Editing a helical minibinder against chorismate mutase

Our target is chorismate mutase from Spirochaetaceae: MVTAVRGATTVEFDTESDTIDRVLELVDNLFESNKLEEFNIISIIFSVTDDLVAINPAAALRAKGGYGDYPLFCTQEPKSIGALKQAIRVLITWNGDGTKGIPCYLHNAKVLRPDLV

Our starting minibinder is: QSEEQEEQQAQINQRRRERRARRRQNGKGGMSEEEELAELQQEAQMRKQIRKQARQRRQQRQQQQQGQQGGQQQQQYYDADDAAYLQQQRQHQ

In silico complex, binder last:
Amino acid sequence: MVTAVRGATTVEFDTESDTIDRVLELVDNLFESNKLEEFNIISIIFSVTDDLVAINPAAALRAKGGYGDYPLFCTQEPKSIGALKQAIRVLITWNGDGTKGIPCYLHNAKVLRPDLV
Amino acid sequence: QSEEQEEQQAQINQRRRERRARRRQNGKGGMSEEEELAELQQEAQMRKQIRKQARQRRQQRQQQQQGQQGGQQQQQYYDADDAAYLQQQRQHQ
């Protein structure tokens, strides 16, 4: 059964090291919470706000995360007035067992889902 | 096994927190970007092992499940097919 989950984080400093840390934290949490090693992953798709230019999150995950065998893709987040700055969002889709995905919103991205506390 | 994997992930999480604290505490005299990238490269090897071990455990579980189903069906299938096949060969000229 196809299952999907969303997550997001923010980056404090637009550097390679901080961006890699924040992306890996986000994806590690999503994999851990949803036991994603147990399933066939269909896609991992990022969006990045245009104020983050130090490194592509998908490339970071491929090179540094041990997620290089997964289908990774990255897009630019649409600009909008009042949108969260320095944000990275992710959509993970997998062949699941019918259990709903557990989302993960970290750092300043928690404002996107205040209902999750 | 699973415990070792959890311990390795905990180490990665702790080093991530330490790097973040160093960035905030010291714009000066702290670890350089190059040193932080080197730490991340070292962690990449550990992360690769974590993913490899998880994949191997999943593959072993899938193989055990397939072998149990295939074994029962295969035994019954071979008995029937062997008898029919051998009978057909004896009727051959």
């Amino acid at each position: 059964m196809v299952t999907a989950v969303r997550g997001a984080t923010t980056v404090e400093f637009d550097t390679e090291s901080d961006t890699i840390d924040r992306v890996l934290e986000l994806v590690d949490n999503l994999f851990e919470s949803n036991k994603l090693e147990e399933f066939n992953i269909i896609s991992i798709i990022f969006s990045v706000t245009d104020d983050l230019v130090a490194i592509n999150p998908a490339a970071a995950l491929r090179a540094k995360g041990g997620y290089g065998d997964y289908p990774l893709f990255c897009t630019q987040e649409p600009k909008s007035i009042g949108a969260l700055k320095q944000a990275i969002r992710v959509l993970i889709t997998w062949n699941g067992d019918g259990t709903k995905g557990i989302p993960c919103y970290l750092h300043n991205a928690k404002v996107l889902r205040p209902d999750l506390v | 096994q699973s415990e070792e994997q959890e311990e390795q992930q905990a180490q990665i999480n702790q080093r991530r927190r330490e790097r973040r604290a160093r960035r905030r505490q010291n714009g000066k005299g702290g670890m350089s970007e190059e040193e932080e990238l080197a730490e991340l490269q070292q962690e990449a090897q550990m992360r690769k092992q974590i993913r490899k071990q998880a994949r191997q455990r999943r593959q072993q579980r899938q193989q055990q499940q397939q072998g149990q189903q295939g074994g029962q069906q295969q035994q019954q299938y071979y008995d029937a097919d062997d008898a029919a096949y051998l009978q057909q060969q004896r009727q051959h000229q």

Nothing here is measured; every structure and every effect on binding is a computational prediction.

The site is a largely helical, acidic face of the target. Arginines on binder helix 1 pair with target E12, D18, D21, E25 and D28. Binder helix 2 runs from target E16, S17 and I20, past the K64–Y67 stretch, to E37 and E38. Each mutant is made from, and compared with, the best design so far, which we call the parent sequence.

1. We first examine A21Q/L40I/G71E, and predicted binding is essentially unaffected. Binder positions 21 and 71 make no steady contact before or after. On helix 2, I40 keeps the leucine's packing against target S17 and I20 and adds D21. Nearby, binder K48 gains contact with target G66, while binder Q41 loses its hydrogen bond to target K64. We keep the parent sequence.

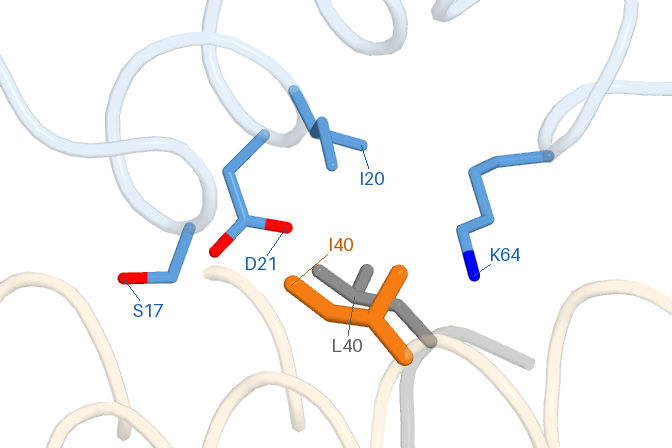
L40I beside target S17, I20, D21 and K64, with the old side chain gray, the new one orange and the target's residues blue. The close-ups each come from a single predicted structure, whose polar contacts are dashed; some don't hold up in repeat predictions, and the text doesn't count them.

2. With E33K/R47Q/R61N, predicted binding suffers badly, and the binder can no longer be placed reliably. In the parent sequence, E33 hydrogen-bonds to target E16 and S17, while R47 and R61 form salt bridges with target D28 and E38. Changing all three plausibly loosens helix 2 along its length, though we cannot apportion the blame.

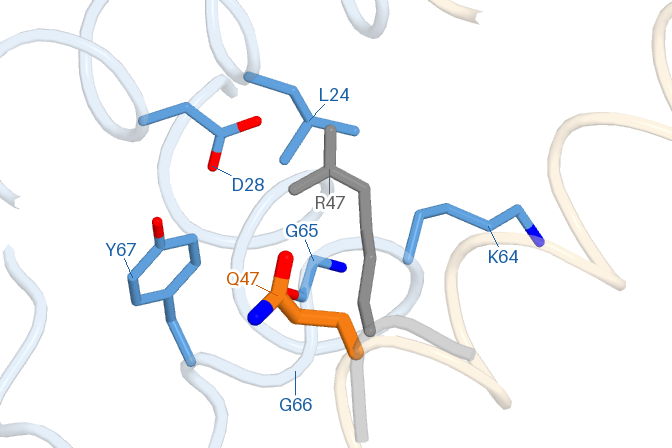
R47Q, laid onto the earlier design's pose, near target L24, D28 and K64–Y67.

3. The predicted effect of L40P/R51L/R58S on affinity is strongly detrimental, again with no trustworthy pose. Proline tends to break a helix, and here it lands in the middle of one. Leucine cannot reproduce binder R51's salt bridge to target E37 or its hydrogen bond to target Y67, and serine is probably too short to reach target E38 and N40 as R58 does.

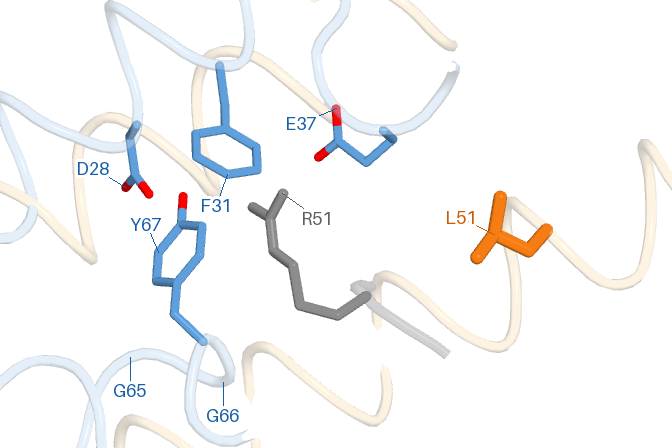
R51L, laid onto the earlier design's pose, near target F31, E37, G66 and Y67.

4. Under N13K/K28P, predicted affinity goes up. On helix 1, N13 only grazes target D28, whereas the longer, positive lysine forms a salt bridge with target E32. In the binder's loop, K28 has no steady partner, but proline lays its ring against target F13. Either gain may outweigh the losses, which include binder hydrogen bonds from Q9 and R58. This becomes the parent sequence.

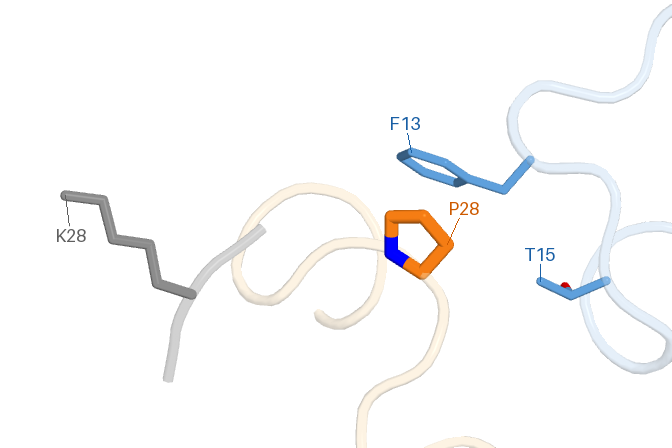
K28P beside target F13 and T15, with the old binder laid onto the new pose.

5. Next we examine Q1S/L40I/R58F, and predicted binding is enhanced. Binder position 1 remains out of contact, and I40 again adds target D21. R58, by now only brushing target E37 and F39, gives way to a ring that packs against target E38. The pose shifts, and binder R47 loses its salt bridge to target D28. Since L40I brought no net gain in mutant 1, F58 is the likelier contributor, though it is not isolated. All three edits are carried forward.

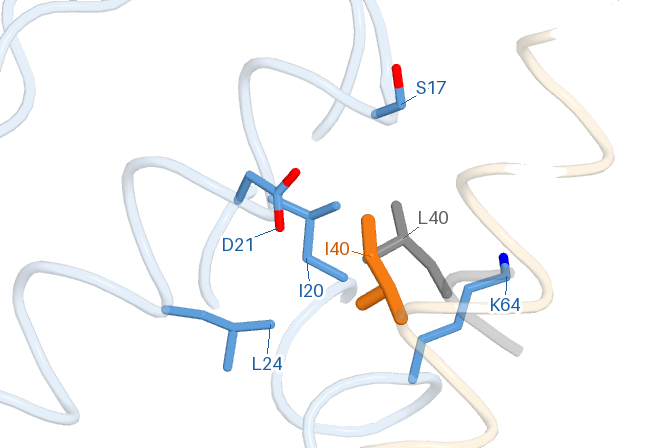
L40I among target S17, I20, D21, L24 and K64.

6. With Q9H/R16L, predicted binding suffers. Histidine settles against target E32, which glutamine hardly reaches. Leucine still packs on target D21 and E25, but gives up the arginine's contact with target L24 and its salt bridge to D28. Binder R47 picks up D28 in a shifted pose, apparently without making up the loss.

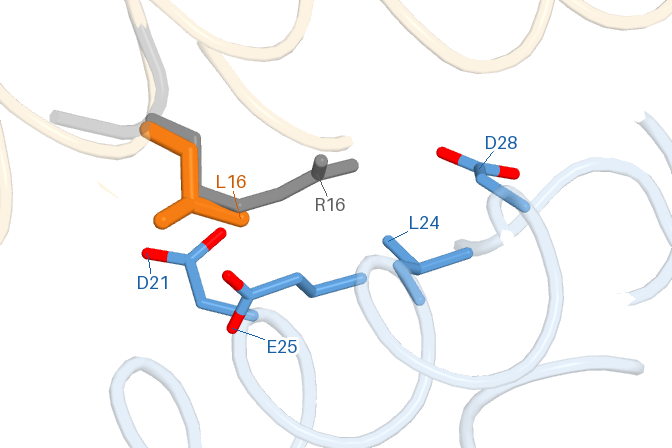
R16L facing target D21, L24, E25 and D28.

7. For R16H/E33D, the predicted effect on affinity is strongly detrimental. Histidine hydrogen-bonds to target D21 and E25 but, like leucine, misses D28. Aspartate, one carbon shorter than glutamate, keeps a hydrogen bond to target S17 but loses those to the backbone of E16 and S17. Reach seems to matter at both binder positions.

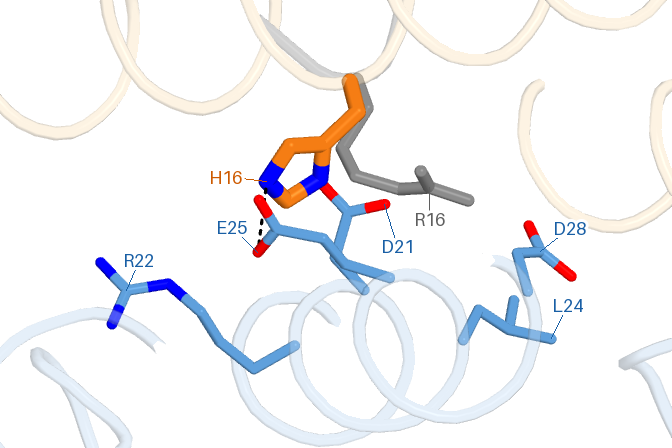
R16H facing target D21, R22, L24, E25 and D28.

8. Under K13L/F58L, predicted affinity goes down sharply, and the pose moves. Leucine at binder position 13 loses the salt bridge to target E32 and finds no other partner. L58 still packs against target E38, so the lost charge pair is the more visible cause, although losing the ring may also count.

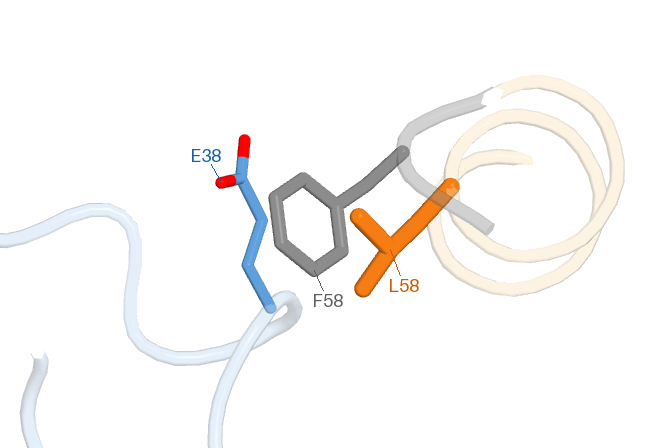
F58L beside target E38.

9. Here we examine S32A/K48F/F58H, and predicted binding is about the same. Binder position 32 stays clear of the target. F48 only skims target G66 and D69, where lysine packs on G66. H58 preserves the packing against target E38, suggesting that either flat ring can serve. The parent sequence stands.

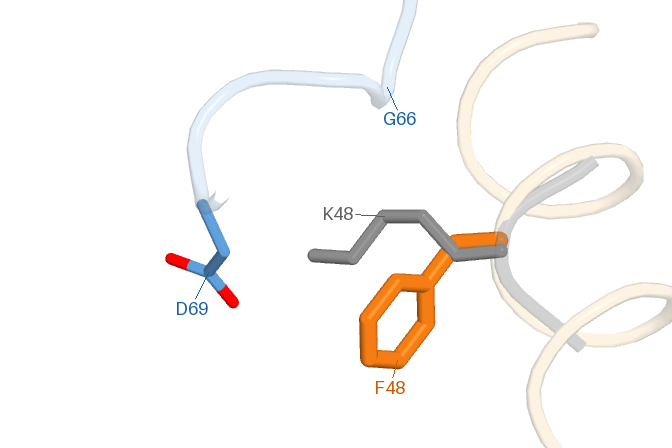
K48F near target G66 and D69.

10. With A54P/L86I, predicted binding suffers. Binder position 86, on helix 4, has no steady contact either way. Proline loses the alanine's packing on target E37, and as the pose shifts, binder F58 and R61 both let go of target E38. A proline distorting this end of helix 2 would account for that.

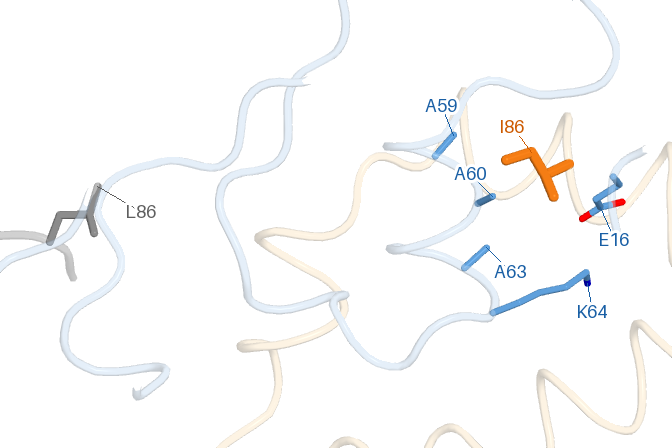
L86I near target E16, A59, A60, A63 and K64, with the old binder laid onto the new pose.

11. The predicted effect of E36N/A54L/R55Y on affinity is beneficial. Leucine offers a larger nonpolar surface where alanine rests on target E37. Yet N36 gives up a hydrogen bond to target S17, and Y55 gives up the arginine's hydrogen bonds to target E37, F39 and N40. The pose adjusts, bringing binder P28 onto target T15. Better packing may outweigh the polar losses, and this becomes the parent sequence.

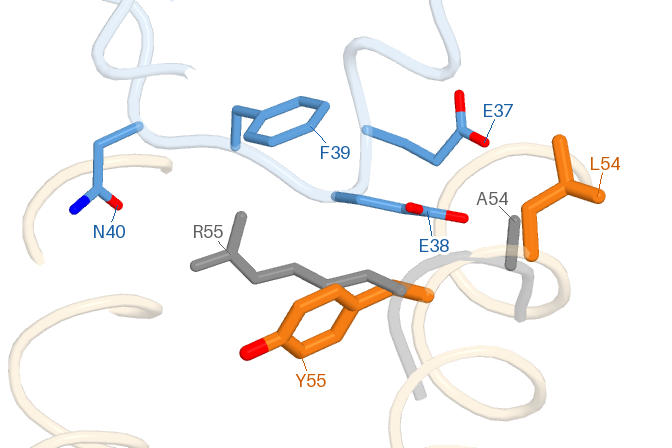
R55Y and A54L beside target E37, E38, F39 and N40.

12. Under G30P/E43D/Q62E, predicted affinity goes down steeply. None of these binder positions holds a steady contact, and binder R47 even regains target D28, so the contacts do not explain the result. Proline may restrict the loop, or aspartate may weaken helix 2.

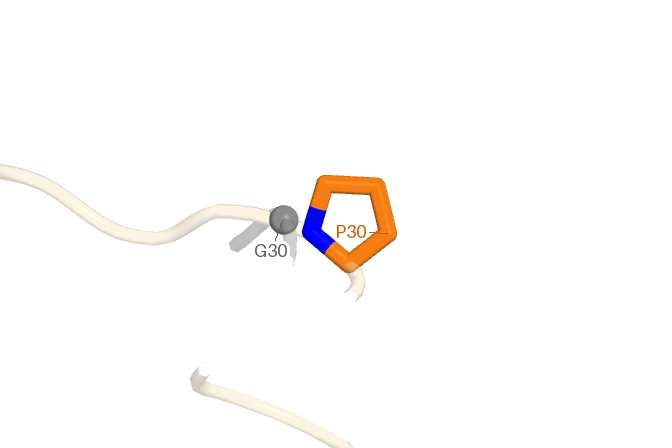
G30P, with no target residue close enough to be drawn.

13. We now examine S2L/Q5H, and predicted binding is diminished. Both positions lie at the start of helix 1, off the interface, yet the pose changes. Binder R16 slips off target D21, and binder R23 loses its packing on target F13 and D18. Why these edits move the helix is unclear.

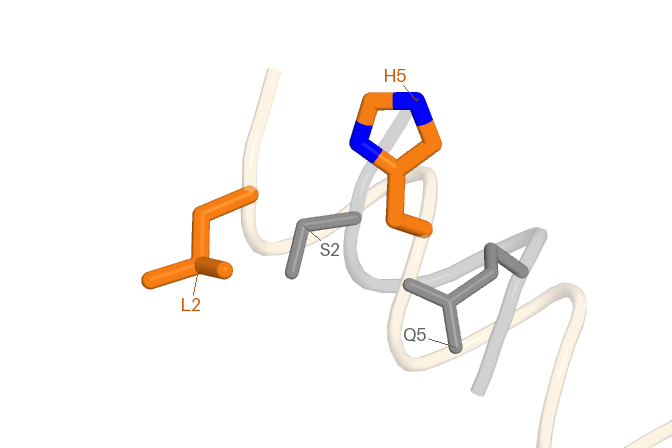
S2L and Q5H, with the old binder laid onto the new pose and no target residue close enough to be drawn.

14. With L54A/Q87R, predicted binding suffers. Alanine still touches target E37, but has less surface to offer than leucine. Binder position 87 makes no steady contact, so the smaller side chain at 54 is the likelier cause, despite a new hydrogen bond from binder R51 to target Y67.

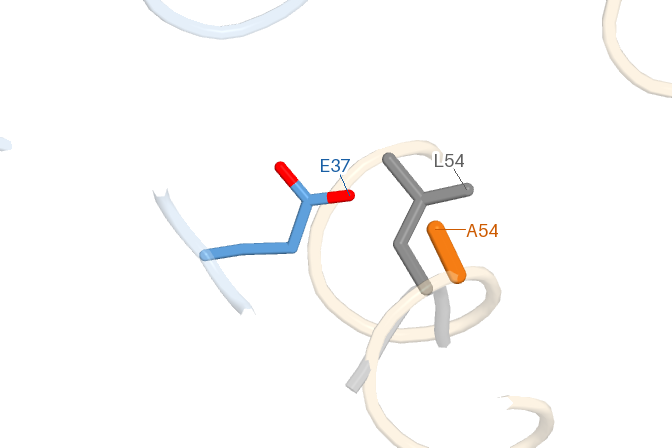
L54A beside target E37.

15. For Q9H/L54A, the predicted effect on affinity is detrimental. H9 again packs on target E32, and A54 remains on target E37. The pose shifts, weakening the hold of binder R16 and R23 and bringing binder E33 close to the like charges of target E16 and D18. Each edit has now appeared in two poorer mutants, though never alone.

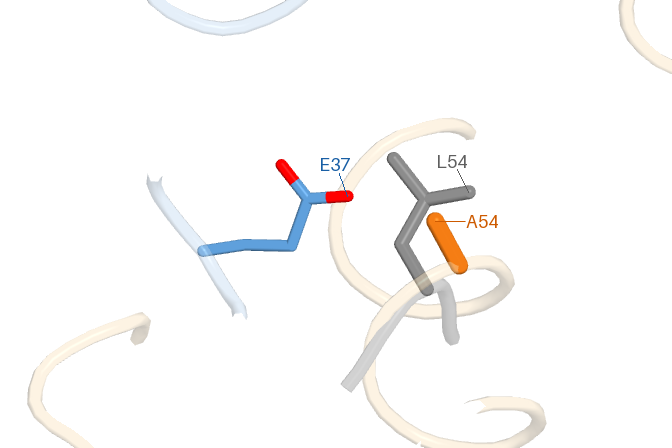
L54A against target E37.

16. Under A44L/A83L, predicted affinity goes down. Binder position 83 stays out of contact. At 44, alanine sits lightly over target K64–G66, whereas leucine packs on K64. The extra bulk may displace the binder: the pose shifts, and binder P28, I40 and R51 lose target T15, D21 and F31, respectively.

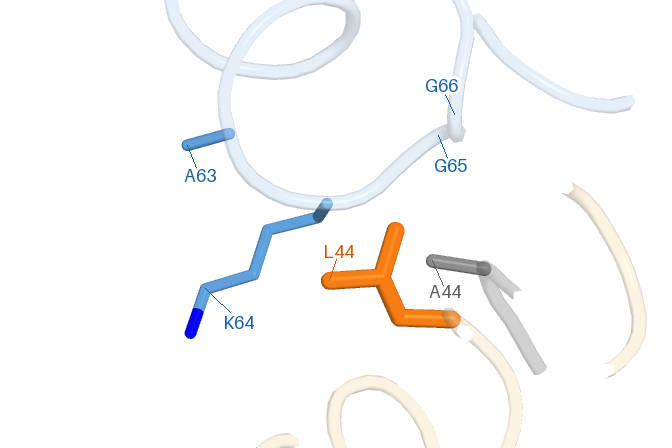
A44L beside target A63, K64, G65 and G66.

The best design overall is mutant 11, which carries Q1S/N13K/K28P/E36N/L40I/A54L/R55Y/R58F. Its interface is confidently modelled, and it is predicted to bind far better than the starting design.

Its sequence is: SSEEQEEQQAQIKQRRRERRARRRQNGPGGMSEEENLAEIQQEAQMRKQIRKQLYQRFQQRQQQQQGQQGGQQQQQYYDADDAAYLQQQRQHQ

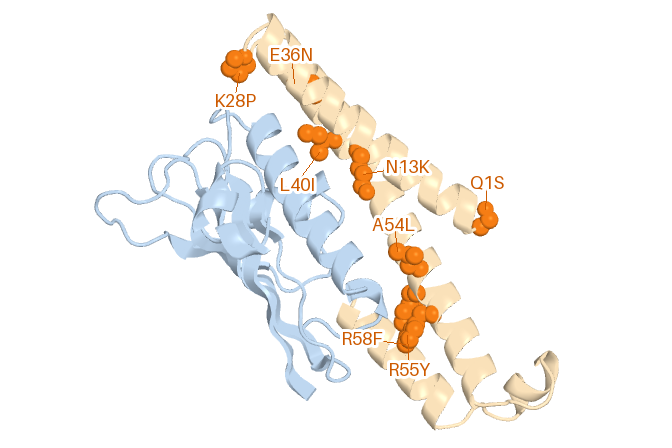
The final complex, with the target pale blue, the binder pale orange and the side chains that differ from the start as orange spheres.

So what does this target want? Along binder helix 1, the predictions favor long, positive side chains: K13 for target E32, R16 for D28, R19 and R23 for D21 and D18, and R24 for E12. In the binder's loop, they favor P28 against target F13 and T15.

Along helix 2, they favor glutamate at 33 to reach the target backbone at E16 and S17, and aliphatic residues at 37 and 40 over target E16–D21. Binder position 44 seems best left small, with R47 and R51 lying along target G65–Y70. Farther on, the preference is for leucine at 54 against target E37, then a flat ring at 58 and arginine at 61 against target E38.

The predictions discourage prolines within helix 2, shortening binder E33, and removing the charge at binder 13 or 16. Because the edits come in groups, each preference is an inference. An added contact does not guarantee a better prediction, and even positions away from the interface need care.